# Designing a minibinder for a Sphingomonadales head-tail adaptor protein

Target, the head-tail adaptor protein: MKAGPRDDLITFQRYKQTENSFGEPEDADEPTAIGEAYAEVIYGKGSERREAAKESAKVPATFRVRANTLTRSIRTGDQIAFDGAVWDIESNVPLDRDGREITATRLS

Starting binder: QHPLTAHSQRVVEEFGRARSLSDKAYLVERAYARGSYLVLYHMYAAAAESDSESAREARALILRLVDRAYARMSPGMRELMDELR

Here is the predicted structure of the unmutated complex.
Amino acid sequence: MKAGPRDDLITFQRYKQTENSFGEPEDADEPTAIGEAYAEVIYGKGSERREAAKESAKVPATFRVRANTLTRSIRTGDQIAFDGAVWDIESNVPLDRDGREITATRLS
Amino acid sequence: QHPLTAHSQRVVEEFGRARSLSDKAYLVERAYARGSYLVLYHMYAAAAESDSESAREARALILRLVDRAYARMSPGMRELMDELR
Repeated sequence: MKAGPRDDLITFQRYKQTENSFGEPEDADEPTAIGEAYAEVIYGKGSERREAAKESAKVPATFRVRANTLTRSIRTGDQIAFDGAVWDIESNVPLDRDGREITATRLS
Repeated sequence: QHPLTAHSQRVVEEFGRARSLSDKAYLVERAYARGSYLVLYHMYAAAAESDSESAREARALILRLVDRAYARMSPGMRELMDELR
């Protein structure tokens, strides 16, 4: 059985840390790609879209991917590049035995 | 002055625009988890311009996280954070 719904290619990216003038870590200006995965993309709740029309509100989505070293390593602060947009990752939880369910939001 | 990277500046601006405590707290905790303490300093300053409950609660959260991380900060960052404490 093949997971037919995971047919959208997404790219995970991460802000590397640089050292600021205080010698403390700070995210770089631009993120670096850290890997790709095929995902099932599920767009979020319709009520938040109604409010987005009045203000530049977030567009939520869920990305279901196969579990592996990369997808288990994804954490808040990481991003997804998909569909011409950048998505901020909010959670990453197990899905069944062999998957991850990653939630994210887009601001454009 | 204490400049941020362009990305960090946008994060502080997003924090200032967030209307709920939960949205503000998410950004605060994310900056804390990344070790980006200068970002927390600027978030506190932005929240100090508001009397709203969410801004007051966000300031309180920031101070708790600063206290938790204080020993791990550089000497310069500790001096800066002393302005808030």

All structures and outcomes described here are computed predictions, and none is a laboratory measurement.

## D to K at position 23 and Y to N at position 26

In the binder's second helix, D23 grazes target K58, and Y26 hydrogen-bonds to the backbone of target I89. What follows from replacing both?

Result: The prediction is essentially unchanged, and the starting design remains the template, the best design so far. Neither new residue holds a steady contact, which suggests that the old contacts contribute little.

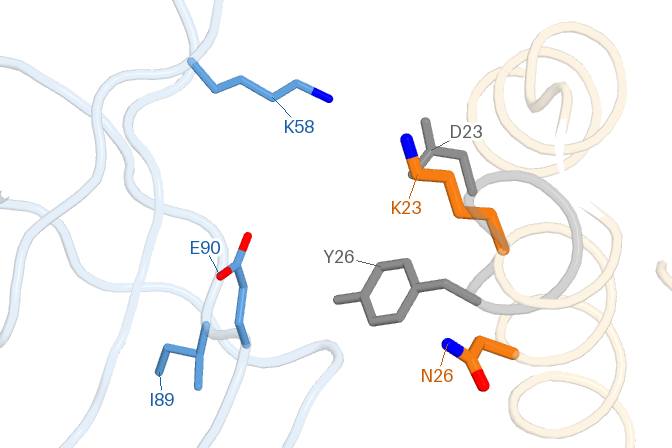
Mutations at 23 and 26 near target K58, I89 and E90, with old side chains gray, new ones orange and target residues blue. Dashes in these pictures mark polar contacts in a single prediction; the text follows the consensus of the predictions, so the two can differ.

## Y to Q at position 26

Binder Y26 reaches the backbone of target I89. How does a flexible amide compare with its ring?

Result: The variant draws level with the template, which stays. Q26 finds no steady partner, so the hydrogen bond to I89 again looks dispensable.

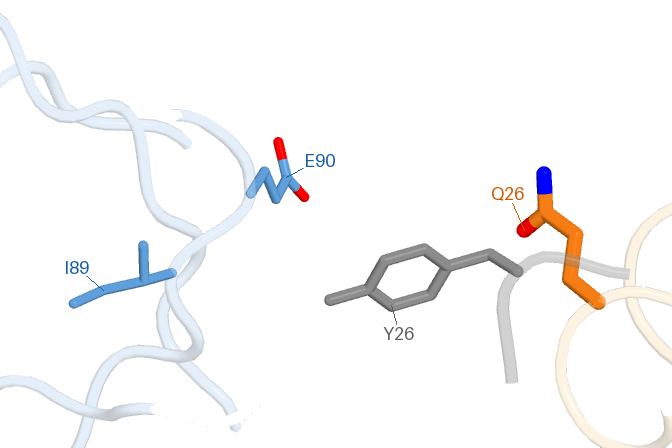
Y to Q at position 26, with target I89 and E90.

## S to H at position 36

Binder S36 sits in a loop, only brushing target Q17, P25, E26 and D27. What does a larger side chain do here?

Result: The modelled interaction gets much stronger, and this variant becomes the template. H36 hydrogen-bonds to target Q17 and packs against P25 and E26. Its polar ring probably fills space that serine is too small to occupy.

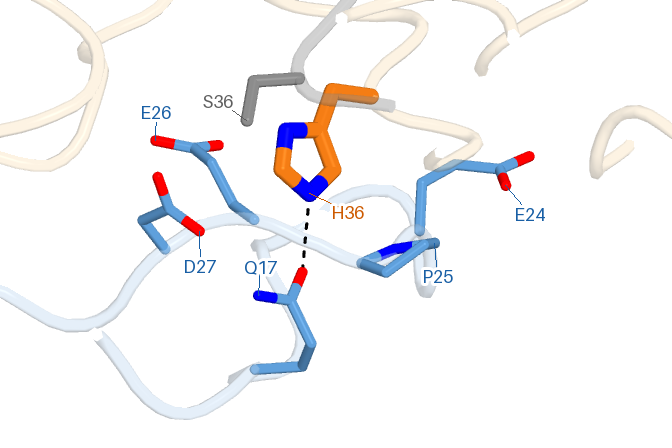
S to H at position 36, with target Q17 and E24 through D27.

## T to I at position 5 and S to Y at position 74

Both are binder loop residues. T5 packs against and hydrogen-bonds to target E26 and D27, while S74 hydrogen-bonds to target E24 and the F22 backbone. How do bulkier replacements fare?

Result: The modelled interface deteriorates, so neither mutation is kept. I5 packs against target T18 and E26, and Y74 against G23, but each retains only one backbone hydrogen bond. Losing the small hydroxyl side chains may be the cost, though either mutation could be responsible.

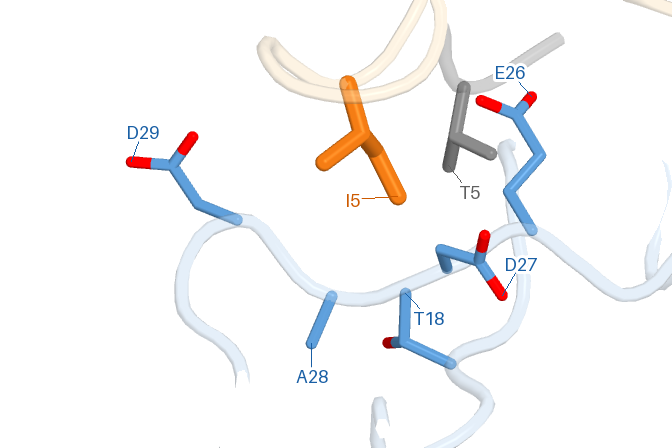
T to I at position 5, with target T18 and E26 through D29.

## H to Y at position 2

Binder H2, in the opening loop, rests against target F22. Does the type of ring matter?

Result: The prediction barely moves, and H2 stays. Y2 also lies against target F22, so either ring seems adequate.

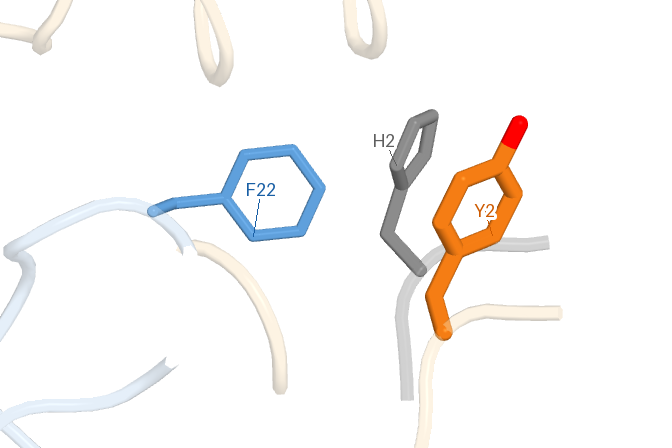
H to Y at position 2, with target F22.

## M to L at position 73

Binder loop residue M73 makes only glancing contact with target E24. What changes with a branched hydrophobic side chain?

Result: The modelled interface is about as good as before, and the template stands. L73 is just as peripheral, which likely explains the tie.

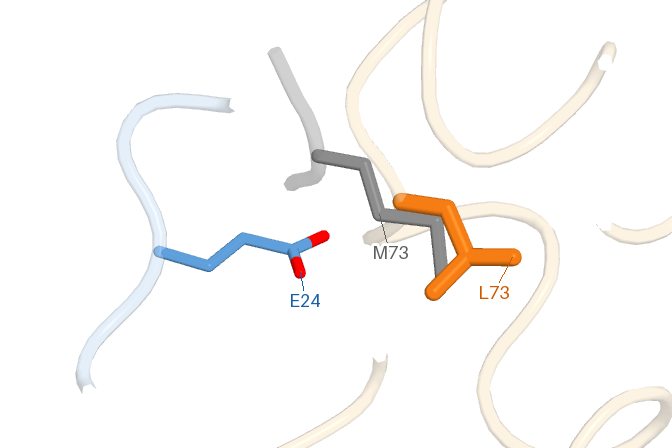
M to L at position 73, with target E24.

## H to F at position 7

In the binder's first helix, H7 packs against target Y15 and D27. What happens with a purely nonpolar ring?

Result: The variant falls far behind in the prediction and is dropped. It has no reliable binding pose, so its contacts cannot be read. Plausibly, phenylalanine is too bulky or too nonpolar to sit beside the acidic D27.

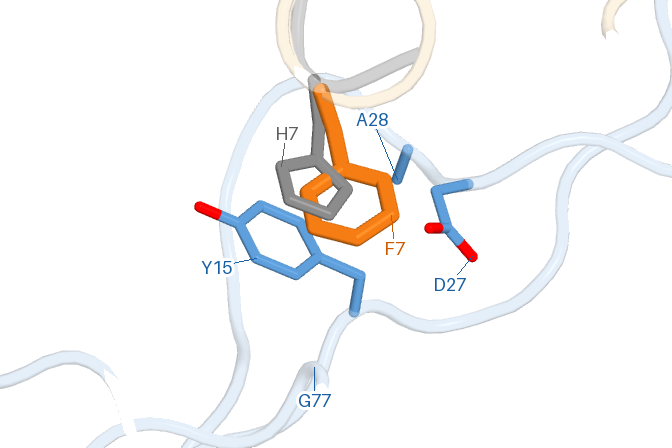
H to F at position 7, overlaid on the template's pose, with target Y15, D27, A28 and G77.

## H to Y at position 36 and M to V at position 77

Binder H36 engages target Q17, P25 and E26, while M77, in the fifth helix, packs against target F22 and E24. What comes of enlarging one and shrinking the other?

Result: The two designs are roughly tied in the prediction, and the template stays. Y36 covers the same patch and hydrogen-bonds to target D27, while V77 keeps both partners. Each seems to fill the old role, although opposing effects could cancel.

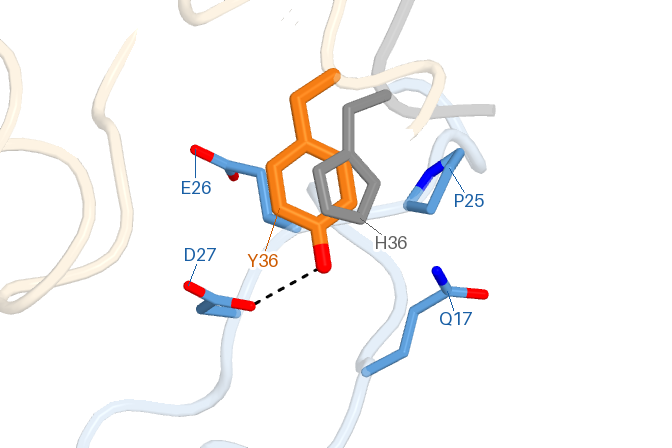
H to Y at position 36, with target Q17, P25, E26 and D27.

## T to Y at position 5 and H to Q at position 36

Binder T5 hydrogen-bonds to target E26 and D27, and H36 lies against P25 and E26. What if position 5 gains a ring while position 36 gives one up?

Result: The modelled interaction gets weaker, and the pair is discarded. Y5 reaches target T18 and the E19 backbone but loses D27 and one hydrogen bond to E26. Q36 only skims the surface. Either loss could explain the decline.

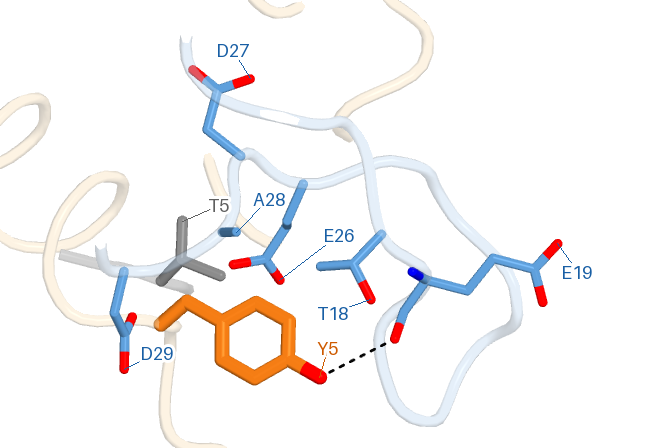
T to Y at position 5, with target T18, E19 and E26 through D29.

## T to S at position 5 and H to D at position 36

Binder T5 and H36 both contact target E26. How do a smaller hydroxyl residue and an acid perform in their places?

Result: The modelled interface deteriorates sharply, leaving no dependable pose, and the template stays. D36 would bring negative charge close to target E24, E26 and D27, so repulsion is a reasonable guess. The effect of S5 cannot be separated out.

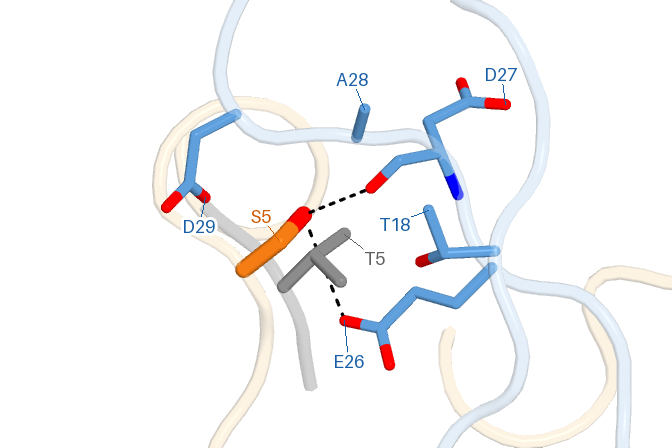
T to S at position 5, with target T18 and E26 through D29.

## H to N at position 36

Binder H36 both hydrogen-bonds to target Q17 and packs against P25 and E26. How does a small amide compare?

Result: This variant comes out behind in the prediction and is set aside. N36 hardly reaches the patch, and binder T5 loses a hydrogen bond to target E26. Polarity alone appears insufficient, since only the ring-bearing H and Y are seen to pack here.

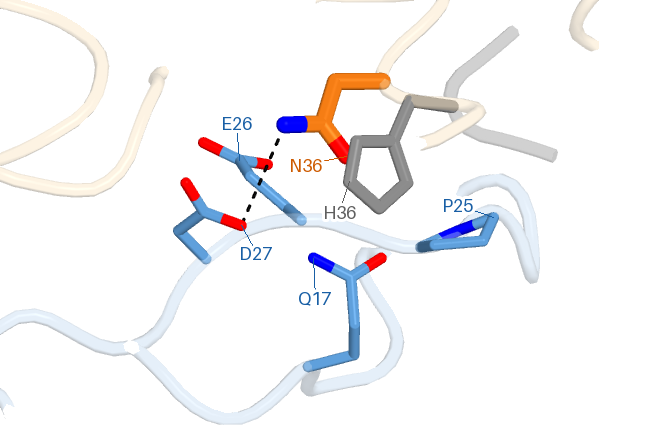
H to N at position 36, with target Q17, P25, E26 and D27.

## R to L at position 10

Binder R10, in the first helix, lightly touches target Y15 and D29. What is the effect of removing its charge?

Result: The modelled interface improves, making this the new template. L10 has no steady target contact. Elsewhere, binder H7 gains packing against target D29, and binder S22 and D23 hydrogen-bond to target K58 and S56, respectively, while T5 and S8 lose some packing. The benefit may be indirect, and the contacts do not establish its cause.

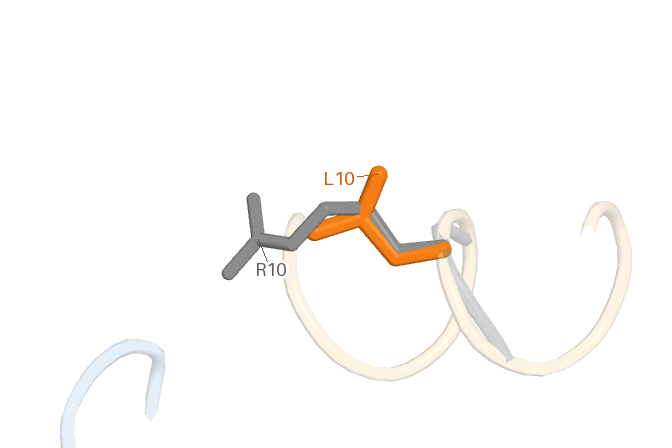
R to L at position 10, with the old binder overlaid on the new pose and no target residue near enough to draw.

## H to V at position 2 and S to Y at position 74

Binder H2 leans on target F22, and S74 hydrogen-bonds to target E24 and the F22 backbone. How does this pairing fare?

Result: Predicted binding is weaker, so the template is retained. V2 still touches target F22. Y74 packs against G23 and E24 but keeps only its backbone hydrogen bond. Both variants containing Y74 fall behind, which casts suspicion on it, though it is never tested alone.

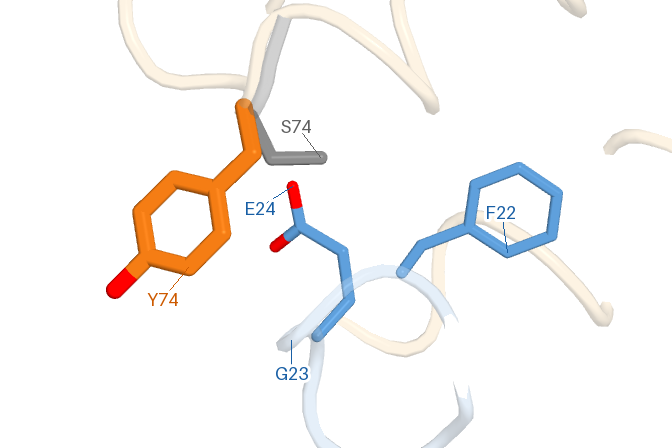
S to Y at position 74, with target F22, G23 and E24 and the old binder overlaid on the new pose.

## Y to H at position 26

In the current template, binder Y26 packs against target K58 and D88 and hydrogen-bonds to D88. What does a smaller ring change?

Result: The modelled interaction is about equally strong, and Y26 stays. H26 packs against and hydrogen-bonds to target T76 instead. Together with the earlier amides, this suggests a tolerant position.

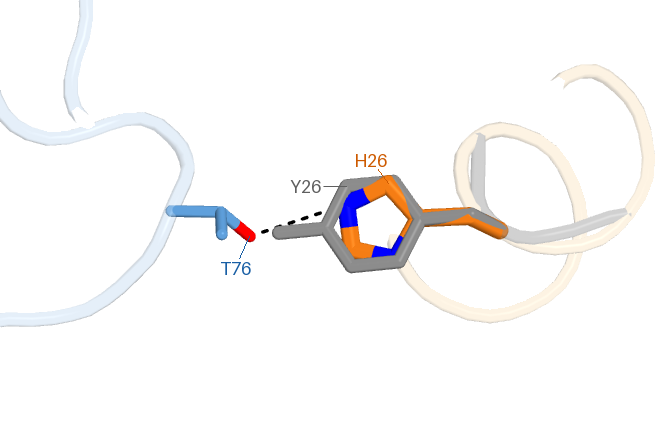
Y to H at position 26, with target T76 and the old binder overlaid on the new pose.

## H to I at position 7 and Y to K at position 37

Binder H7 hydrogen-bonds to target Y15 and packs against Y15, D27 and D29. Y37, in the third helix, rests on target E24. What follows when both rings are replaced?

Result: The variant comes out behind in the prediction and is not kept. K37 forms a salt bridge with target E24, but the pose shifts: I7 lies against target D29 and E30, and binder T5 trades E26 for D29. Given the result with F7, losing histidine is the likelier cause, although K37 may contribute.

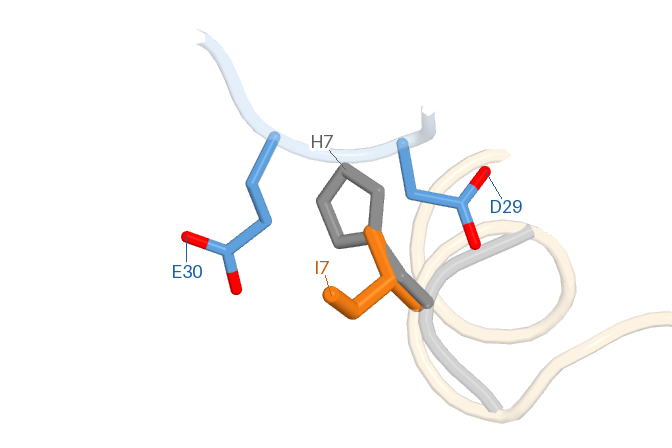
H to I at position 7, with target D29 and E30 and the old binder overlaid on the new pose.

## R to Y at position 30

Binder R30, in the second helix, packs against target D88 and forms a salt bridge with it. How does a neutral aromatic residue compare?

Result: The modelled interaction weakens, and R30 stays. Y30 lies against target G77 instead, and this packing apparently cannot make up for the lost charge pair.

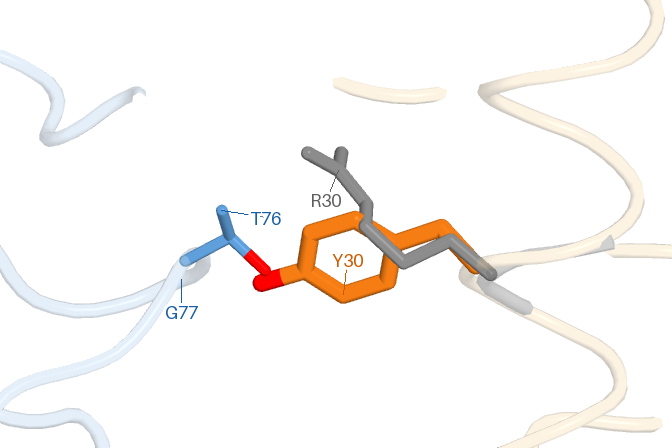
R to Y at position 30, with target T76 and G77 and the old binder overlaid on the new pose.

## A to L at position 18 and S to D at position 22

Binder loop residue A18 has no steady target contact, while S22, in the second helix, hydrogen-bonds to target K58. What do added bulk and a negative charge bring?

Result: The pair comes out ahead in the prediction, and both mutations enter the template. D22 forms a salt bridge with target K58, L18 grazes target A57 and L107, and binder D23 gains packing against A57. The charge pair is an appealing explanation, but neither mutation is tested alone.

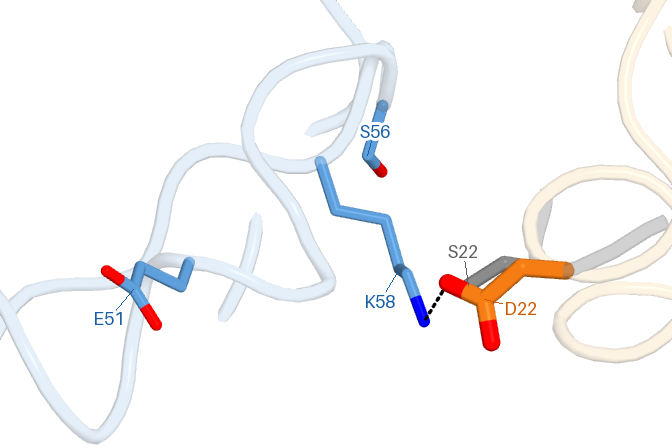
S to D at position 22, with target E51, S56 and K58.

## The resulting design

The best design carries S to H at position 36, R to L at position 10, A to L at position 18 and S to D at position 22. It comes out far ahead of the start, with a confidently predicted interface.

Final binder: QHPLTAHSQLVVEEFGRLRSLDDKAYLVERAYARGHYLVLYHMYAAAAESDSESAREARALILRLVDRAYARMSPGMRELMDELR

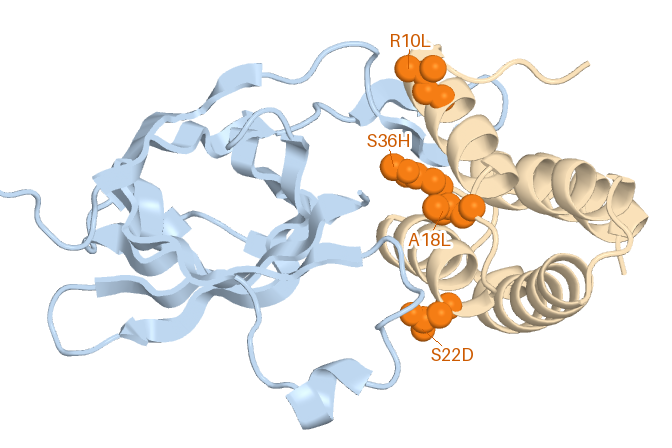
The final complex, with the target pale blue, the binder pale orange and the mutated side chains as orange spheres.

## What this target wants from a binder

Along the largely acidic target stretch from E24 to D29, the predictions favor polar rings and small hydroxyl side chains. Binder position 36 does best with histidine, or possibly tyrosine, against target Q17, P25 and E26. Position 7 favors histidine beside target Y15 and D27. Binder T5 and S74 supply hydrogen bonds that seem worth keeping, though the evidence comes from paired mutations.

Target F22 is covered by binder H2, L38, M77 and L80. On the second helix, the predictions favor complementary charges: arginine at 30 for target D88 and, less certainly, aspartate at 22 for target K58. Leucine is preferred to arginine at 10, while positions 2, 26 and 73 tolerate some variation.

The predictions argue against nonpolar residues at 7, serine, amides or an acid at 36, bulky replacements at 5 and 74, and giving up the salt bridge at 30.